Antibody side chains at the surface of an Ig-like domain

An arginine on a loop of the target meets both chains of the starting antibody: a heavy chain phenylalanine lies against it, and a light chain aspartate pairs with its charge. The target is an Ig-like domain-containing protein from Bilateria, and the binder is an antibody Fv. Every structure and outcome here reflects a computed view of the interface, with nothing measured in a laboratory.

Target sequence: MTAGFLHFSILFGVLSVCSGSRLRQEDSPPRIVEHPSDLIVSKGEPATLNCKAEGRPTPTVEWYKDGERVETDKEDPRSHRMLLPTGSLFFLRIVHGRKSKPDEGVYVCVARNYLGEAVSHNASLEVASKCSLSL

Starting design: VH: QVQLVQSGAEVKKPGASVKVSCKASGYTSNKYQNNWMRQAPGQGLEWMGWIFSTVLHTTYADKFQGRVTFTLDTSISTAYMELSRLRSDDTAVYYCARIPFDSGGIFAITIWGQGTLVTVSS VL: DVVMTQSPLSLPVTLGQPASISCRSSQSLVDDDGDNLLHWYLQKPGQSPQLLIYEASNRFSGVPDRFSGSGSGTDFTLKISRVEAEDVGVYYCMQNLFIPYTFGQGTKLEIK

Predicted complex (target, then binder):
């Protein structure tokens, strides 16, 4: 009475399920896997703020200092800040004057792809002053 | 005392490549910017680019981009400059020179190699 | 590129007399911290360059006090108060604020 309908439904249902044999590479949103750490550096020396991000497609990384975007590579008029392929921020030499302290501040790296963004922990960069000692 | 000792003079034909080595001897900082300059006979100094010891970041002057490669072997304190597709106007003395990042805070080249004469002639 | 222009290009000097070398840059060499990234080198005959003055006015270690540097921005001067025979060679100014790093044409100092 109902056996014929069950055979057809099961047969077509089984044939429809065979589409799952091919796997696709899945995209993923950015994730920060290495956060920058607080840094105490000397004026005139090189320094690095670390950042590593993962995601599919590979995220782009930008840096912010005190809420403002950090210009790197060709955008930096003095070419003293470089974005490394890893996402880390490299300073050729730390610049620090009495009134102009362009490198000192609180930094974050931001990783972005079309699926979203990830923001690192805060990292402070402080410049130690060298003092003359009289003996 | 710190010295930069470069490899010996070379004679090359047009189209060849040359690789110049630059080894630090004596006590040196392990943090430095290694620069390369050249000086054609009777001419002034021309900067070619740098490599940093800490992150191996390189920058090449536009004139040499695509023809020059800097490498650094920190385990033996030796920098290398390789220049390809040599022309007669590449005949020059090639210098390595360093900005050491020790305790002084000086951002200037303070240590020079003795130079390596590369002659390119057909 | 920053153009560095030296004058004179040839400087014959009598022993014991002062000498003065000018360097002009096409752009200001003052960094954000107020330092001038202008340096002076001497290349003695048959030798590699050696640092004399860094950051416009600071004598490098071991450089005699008869050498002095002055200037700021785009105009710089190297002075030798009393020229000695060992001062013979070619003097270069050099900037490392902007990429590419650039040198002046050189000033050949000779004893006449």
């Amino acid at each position: 009475m109902t056996a014929g309908f069950l055979h057809f439904s099961i047969l077509f249902g089984v044939l429809s399920v065979c589409s799952g044999s091919r796997l696709r590479q899945e995209d993923s949103p950015p994730r920060i896997v290495e956060h920058p750490s607080d840094l105490i550096v000397s004026k005139g020396e090189p320094a690095t703020l670390n950042c590593k991000a993962e995601g599919r497609p590979t995220p782009t990384v930008e840096w912010y200092k005190d809420g403002e975007r950090v210009e790197t590579d060709k955008e930096d008029p003095r070419s003293h800040r470089m974005l490394l392929p890893t996402g880390s921020l490299f300073f050729l030499r730390i610049v620090h004057g009495r009134k102009s302290k362009p490198d000192e501040g609180v930094y974050v790296c931001v990783a972005r792809n079309y699926l979203g963004e990830a923001v690192s922990h805060n990292a402070s960069l402080e410049v130690a002053s060298k003092c003359s000692l009289s003996l | 005392q710190v010295q930069l000792v470069q490899s010996g003079a070379e004679v090359k034909k047009p189209g060849a490549s040359v690789k110049v080595s630059c080894k630090a001897s004596g006590y040196t900082s392990n943090k430095y910017q290694n620069n390369w300059m050249r000086q054609a006979p009777g001419q002034g100094l021309e900067w070619m680019g740098w490599i940093f010891s800490t992150v191996l970041h390189t920058t090449y002057a536009d004139k040499f981009q695509g023809r020059v490669t800097f490498t650094l072997d920190t385990s033996i304190s030796t920098a290398y400059m390789e220049l390809s597709r040599l022309r007669s106007d590449d005949t020059a003395v090639y210098y390595c020179a360093r900005i050491p990042f020790d305790s002084g805070g000086i951002f200037a080249i303070t240590i020079w190699g003795q130079g390596t004469l590369v002659t390119v002639s057909s | 590129d920053v153009v560095m222009t030296q004058s004179p290009l040839s400087l014959p000097v009598t022993l014991g007399q002062p000498a003065s070398i000018s360097c002009r840059s096409s752009q200001s060499l003052v960094d954000d911290d107020g330092d001038n990234l202008l340096h002076w080198y001497l290349q003695k005959p048959g030798q590699s360059p050696q640092l004399l003055i860094y950051e416009a006015s600071n004598r490098f270690s071991g450089v005699p006090d008869r050498f002095s540097g002055s200037g700021s921005g785009t105009d710089f001067t190297l002075k030798i108060s009393r020229v000695e025979a060992e001062d013979v060679g070619v003097y270069y100014c050099m900037q490392n604020l902007f990429i590419p790093y650039t040198f002046g044409q050189g000033t050949k100092l000779e004893i006449k």

Binder residues are marked HC for heavy chain or LC for light chain, and numbering runs sequentially along each chain. At the start, CDR-H2 covers a hydrophobic patch formed by target strand residues M82, L84 and F90 and loop residue L92. CDR-H3 reaches target P46 and the arginine, R93. The acidic CDR-L1 faces target K43, R78 and R93, while CDR-L3 rests against target R78 and S79. Each trial is compared with the working design, the best one so far.

Trial 1 makes the change HC F52Y in CDR-H2, which is predicted to improve binding. The phenylalanine lies against target F90 and L92. Tyrosine keeps those contacts, reaches target P46 and forms a hydrogen bond to the backbone of target L92. The likely benefit is that its hydroxyl adds a polar anchor while the ring goes on covering the hydrophobic surface. The change is carried forward.

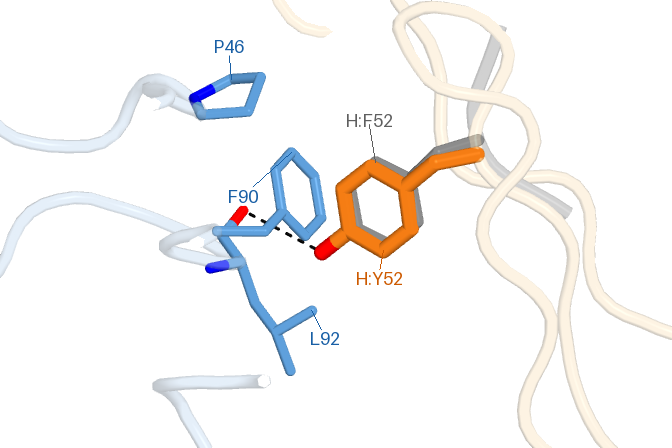
HC F52Y is shown with the old side chain in gray, the new one in orange, and target P46, F90 and L92 in blue. In every panel, a dashed line is a polar contact in that particular model; a bond that most other predictions lack is treated as absent in the text.

In trial 2, HC F107W in CDR-H3 is expected to reduce affinity. Both rings rest against target R93, so the larger indole gains no new partner. It may fit the space less comfortably, although the contacts do not show why it fares worse. Phenylalanine stays.

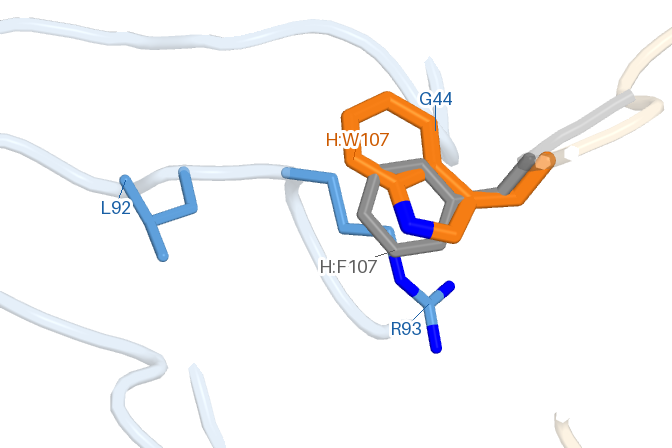
HC F107W appears beside target G44, L92 and R93.

Trial 3 combines HC V55Y + HC H57L + HC F107E and is predicted to be severely damaging. In the working design, HC V55 and HC H57 cover target L84 and F90, the histidine also touches target M82, and HC F107 meets target R93. The variant cannot be placed on the target with confidence, so its contacts cannot be interpreted and no single change can be blamed. The set is discarded.

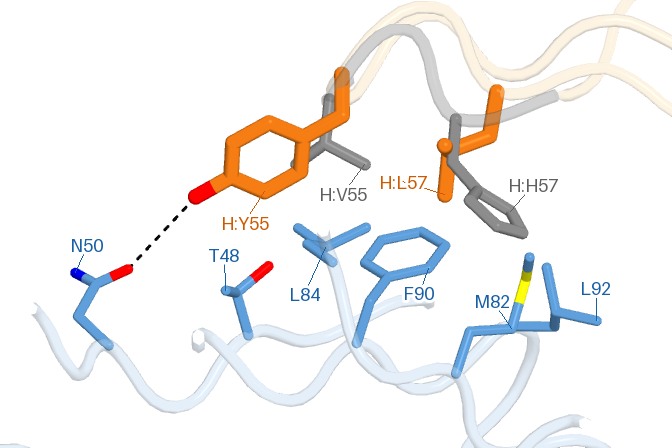
HC V55Y + HC H57L is drawn with target T48, N50, M82, L84, F90 and L92.

Trial 4 takes HC H57L alone, and this is expected to enhance affinity. Leucine touches the same target residues as histidine, M82, L84 and F90, and a wholly nonpolar side chain probably suits them better than a polar imidazole. Elsewhere, LC D31 gains a salt bridge to target R78. Leucine joins the working design, showing that an unfavorable combination can conceal a useful change.

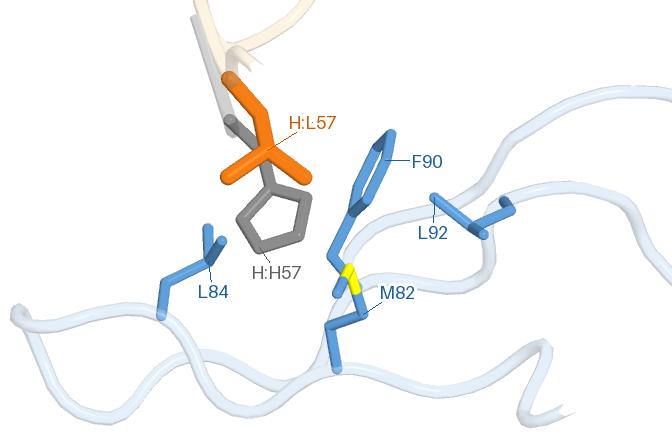
Target M82, L84, F90 and L92 are shown around HC H57L.

HC I106R, the CDR-H3 change in trial 5, is expected to hurt. Neither isoleucine nor arginine makes a consistent contact with the target, yet the salt bridge from LC D31 to target R78 disappears. An indirect effect of the added positive charge or of loop shape is possible, but the local contacts offer no explanation. Isoleucine is retained.

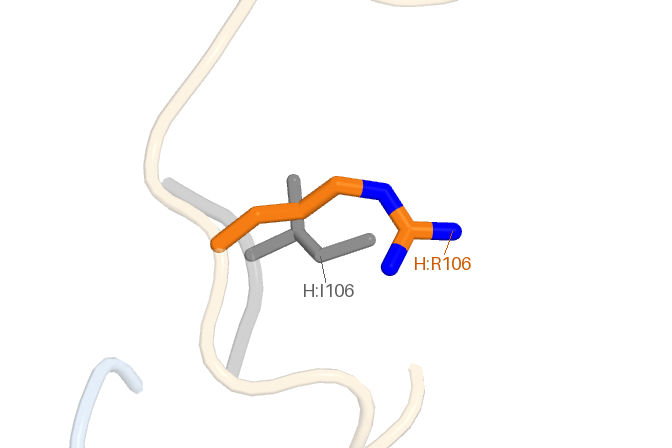
HC I106R is shown with no target residue near enough to draw.

Trial 6 introduces LC V30W in CDR-L1 and is predicted to be tolerated, with no clear gain. This position forms a backbone hydrogen bond to target R78 with either side chain, which may explain its indifference to the added bulk. Nearby, LC E32's position, still occupied by aspartate, loses its backbone hydrogen bond to target S100. The working design keeps valine.

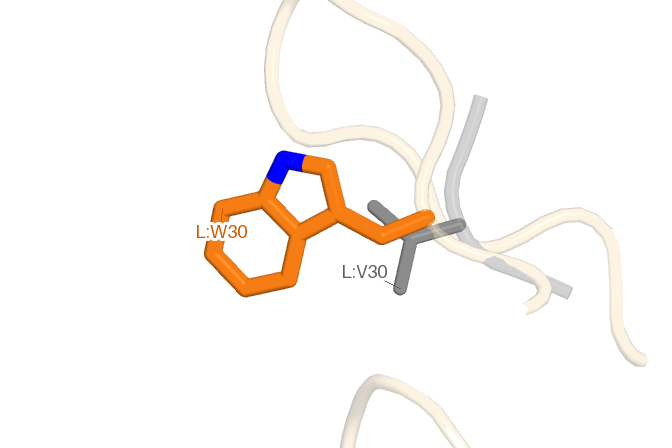
LC V30W is seen on its own, with no target residue in drawing range.

For trial 7, HC D102L in CDR-H3 is expected to leave affinity about the same. Aspartate only grazes target E45, and so does leucine. Removing an acid near another acid might seem attractive, but the contact is apparently too marginal to matter. The change is not adopted.

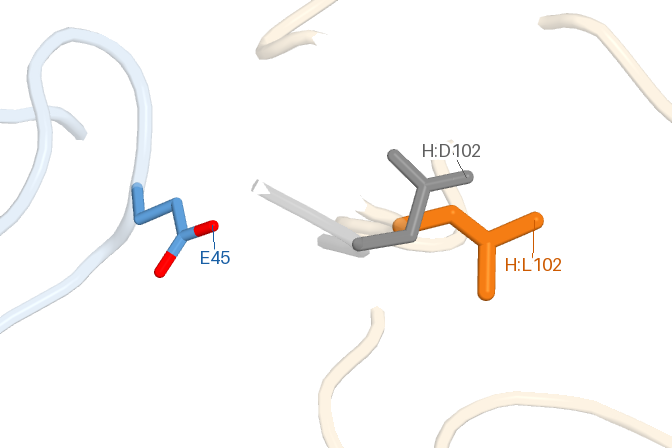
HC D102L is drawn with target E45.

Trial 8 changes the next residue, HC S103H, and is predicted to be neutral. The serine residue makes a backbone hydrogen bond to target E45, whereas histidine has no lasting contact. That bond seems to contribute little overall, perhaps because water can replace it. Serine remains.

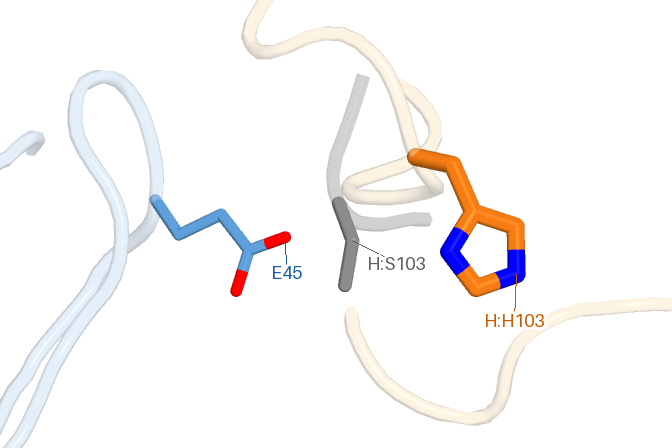
HC S103H is shown together with target E45.

In trial 9, LC D35Q in CDR-L1 is predicted to be tolerated without improving binding. Neutral glutamine gives up the aspartate's salt bridge to target K43, and LC D33 loses its bridge to the same lysine. Surface ion pairs often yield little once the cost of shedding water is paid, which may be the case here. Aspartate is kept.

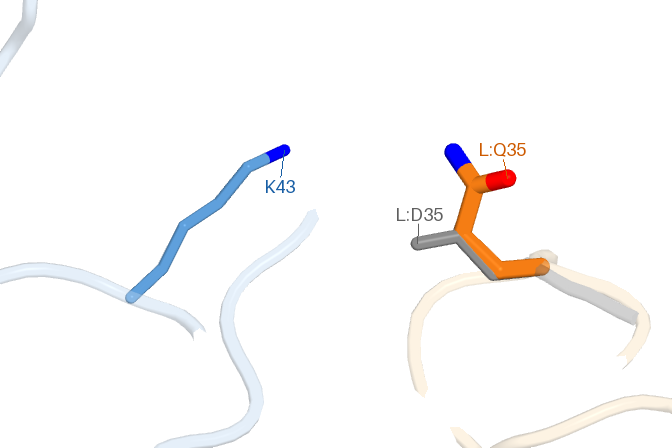
LC D35Q appears with target K43.

Trial 10 joins HC V55T + LC D31S + LC D32E and is predicted to be advantageous. In CDR-H2, threonine keeps valine's contact with target F90 but not with target L84. In CDR-L1, LC S31 replaces the aspartate's salt bridges to target R78 and R93, and its contact with target V95, with a hydrogen bond to R93. LC E32 lacks the old salt bridge to target R78, retains the backbone hydrogen bond to target S100 and lies against target P102.

LC D33 also gains a hydrogen bond to the backbone of target H96. One reading is that CDR-L1 settles better along this target loop, outweighing the lost ion pairs, but the credit cannot be divided among the changes. All three are carried forward.

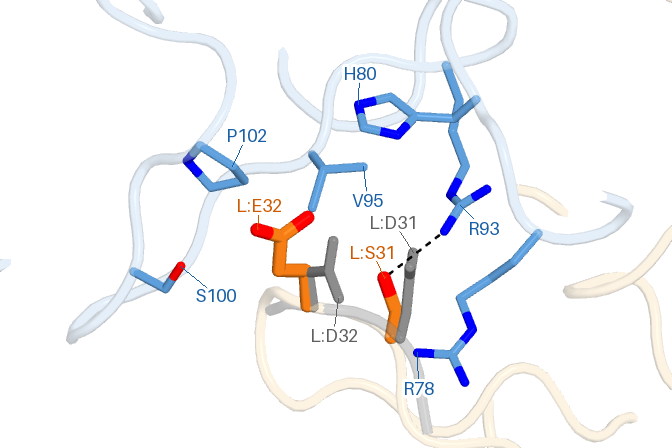
LC D31S + LC D32E is shown among target R78, H80, R93, V95, S100 and P102.

Trial 11, HC L57I + HC G105Q + HC F107E, is predicted to impair binding greatly. HC L57 now touches target L84 and F90, and isoleucine keeps only F90. In CDR-H3, glutamine meets target S42 where glycine brushed target K43 and G44. Glutamate trades the ring's packing for salt bridges to target K43 and R93 and contact with target G44.

The binder shifts on the target. HC K31 and HC Y52 find target E45, and HC W50 finds target P46, but HC Y52 loses its hold on target F90 and L92, including the backbone hydrogen bond. This retreat from the hydrophobic patch plausibly costs more than the new contacts return. None of the changes is kept.

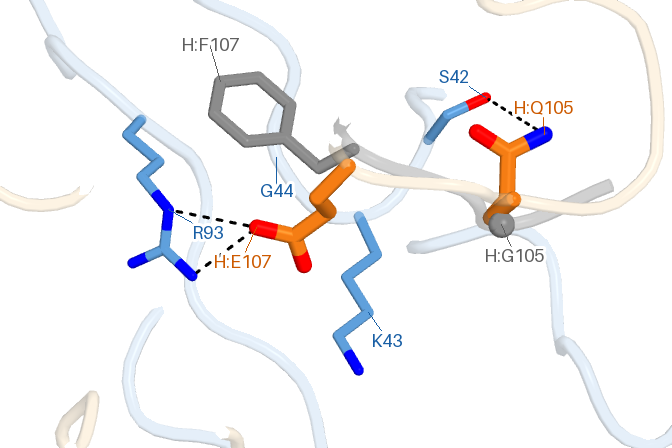
HC G105Q + HC F107E is drawn with target S42, K43, G44 and R93, with the old binder laid onto the new pose.

Trial 12 isolates HC F107E, which is expected to reduce affinity. Glutamate again pairs with target K43 and R93 and touches target G44, while LC D33 loses its bond to the backbone of target H96. A flat ring against arginine may be worth more here than a charge that must shed water. Since tryptophan also fares worse, the size of the ring probably matters too. Phenylalanine stays.

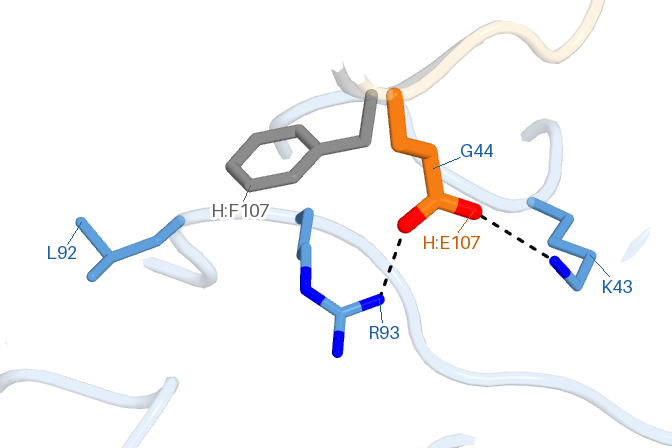
Target K43, G44, L92 and R93 are drawn around HC F107E.

With trial 13, LC I99L in CDR-L3 is expected neither to help nor to hurt. The main chain hydrogen bond between LC I99 and target P77 is lost, and leucine only skims target L92. LC F98 also leaves target P77, while LC Q27 gains a hydrogen bond to target R78. These exchanges may roughly cancel, and the working design is unchanged.

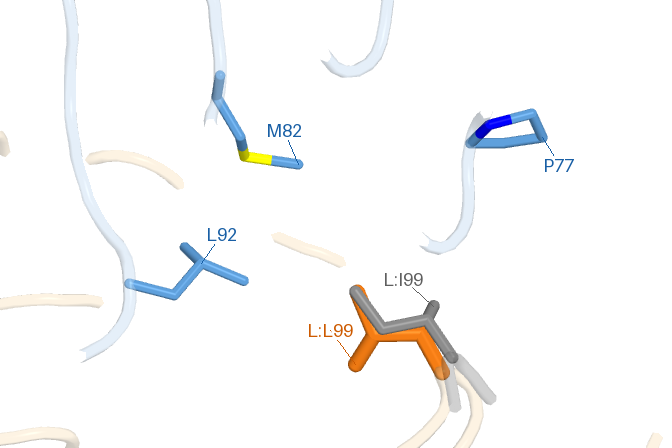
LC I99L is shown with target P77, M82 and L92.

Trial 14 brings together HC F101L + HC G104S + LC D35R and is predicted to be damaging. In CDR-H3, leucine keeps the ring's contact with target P46 but loses target E45, and HC position 104 has no stable contact before or after. LC R35 replaces a salt bridge to target K43 with a positive charge close to target R93. The links from LC S31 to target R93 and from LC D33 to target K43 and the H96 backbone disappear.

New salt bridges, from HC K31 to target E45 and from LC E32 to target R81, do not make up the difference. Charge repulsion would fit the earlier tolerance of neutral glutamine at LC position 35, although arginine is not tested alone. The set is dropped.

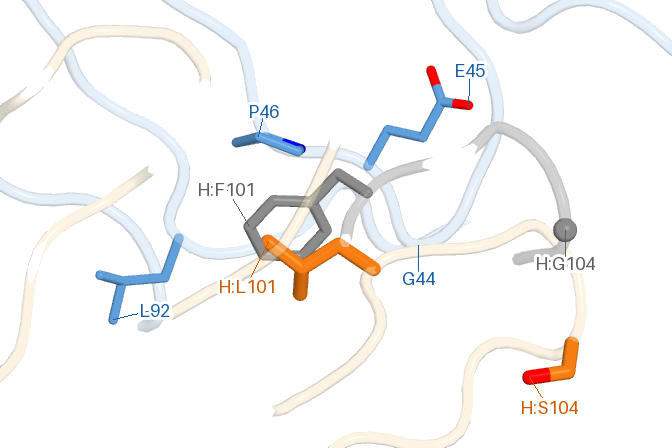
HC F101L + HC G104S appears with target G44, E45, P46 and L92.

In trial 15, HC Y52S + HC T54R + LC I99V is expected to reduce affinity sharply. Serine still touches target F90 but loses the tyrosine's contacts with target P46 and L92, hydrogen bond included. In CDR-H2, arginine finds no steady partner where threonine grazed target F90, and LC V99 lacks the backbone bond to target P77. Other contacts rearrange, with HC F107 reaching target L92 and LC D33 losing its bond to target H96. Removal of the tyrosine ring is a likely contributor, though it is not isolated. The changes are rejected.

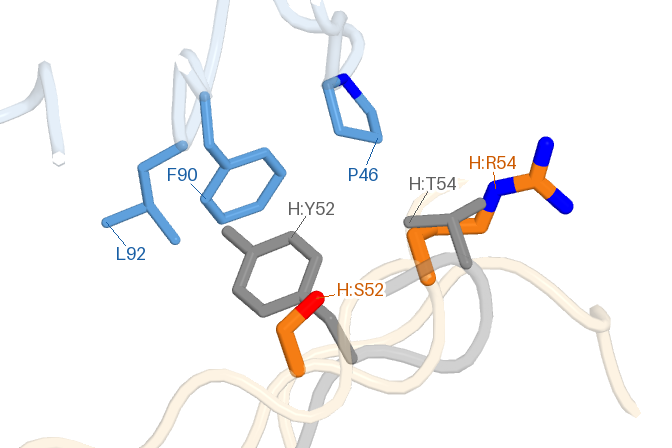
HC Y52S + HC T54R is drawn beside target P46, F90 and L92.

Trial 16 makes HC L57M + HC G105F + LC L97N, a combination expected to hurt. Methionine touches target M82 and L84, giving up leucine's contact with target F90. HC F105 lies against target K43 and K130, where glycine made only glancing contacts, and LC position 97 in CDR-L3 stays peripheral. HC K31 gains target E45 and LC E32 gains target H80 and R81, but LC D33 lets go of target K43 and H96. The losses may outweigh the gains, with no one change clearly responsible. The working design stands.

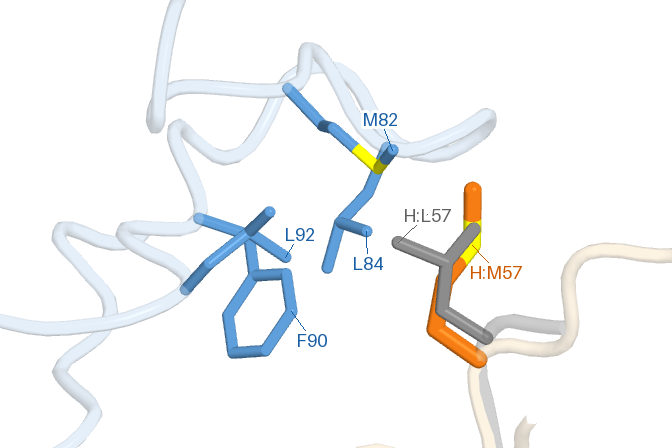
HC L57M is shown against target M82, L84, F90 and L92.

HC F101Y + LC E32L + LC F98P, in trial 17, is predicted to impair binding severely. Tyrosine keeps target E45 and P46 and adds target G44. Leucine preserves the glutamate residue's contacts with target S100 and P102, and proline stays against target P77 but loses the phenylalanine's contact with target R78. These modest differences do not explain so large a decline. Proline may distort CDR-L3, or the lost acid may matter near a basic surface. None of the three is retained.

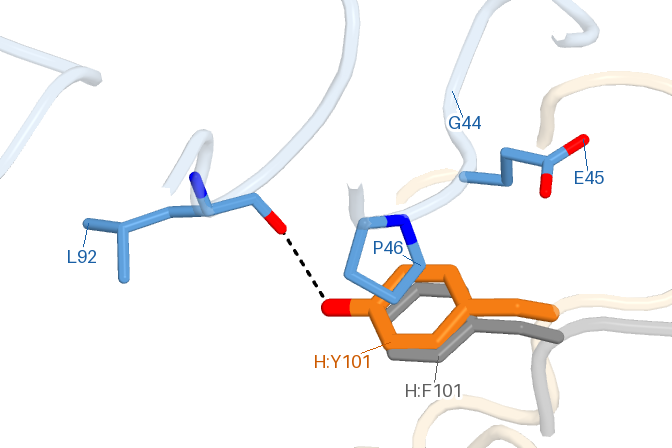
HC F101Y appears alongside target G44, E45, P46 and L92.

The best design overall is the one reached in trial 10, carrying HC F52Y + HC V55T + HC H57L + LC D31S + LC D32E. It is predicted to bind far better than the starting design, and its interface is modelled with confidence.

Final design: VH: QVQLVQSGAEVKKPGASVKVSCKASGYTSNKYQNNWMRQAPGQGLEWMGWIYSTTLLTTYADKFQGRVTFTLDTSISTAYMELSRLRSDDTAVYYCARIPFDSGGIFAITIWGQGTLVTVSS VL: DVVMTQSPLSLPVTLGQPASISCRSSQSLVSEDGDNLLHWYLQKPGQSPQLLIYEASNRFSGVPDRFSGSGSGTDFTLKISRVEAEDVGVYYCMQNLFIPYTFGQGTKLEIK

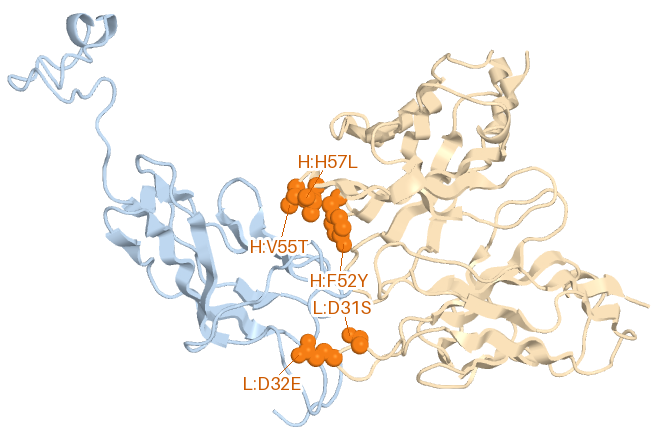
The whole final complex is shown with the target in pale blue, the binder in pale orange and the side chains that differ from the start as orange spheres.

Against this target, the predictions favor a CDR-H2 that covers the hydrophobic patch. Tyrosine at HC 52 spans target P46, F90 and L92 and bonds to the L92 backbone, leucine at HC 57 covers target L84 and F90, and HC W50 adds contact with target L92. In CDR-H3, they favor phenylalanine at HC 107 against target R93 over both tryptophan and glutamate. HC F101 on target E45 and P46, and LC F98 on target P77 and R78, complete the aromatic contacts, though neither is varied alone.

Along the basic loops, the predictions favor a polar, acidic CDR-L1, with LC S31 bonding to target R93, LC E32 beside target S100 and P102, and LC D33 engaging target K43 and H96. The serine and glutamate are supported only as a set with HC T55. Single changes at HC 102, HC 103, LC 30 and LC 99 make little predicted difference. The predictions argue against arginine at HC 106 and, less certainly because the evidence comes from combinations, against a small residue at HC 52, a positive charge at LC 35 and proline at LC 98. They give no reason to add salt bridges at the expense of well-fitted packing.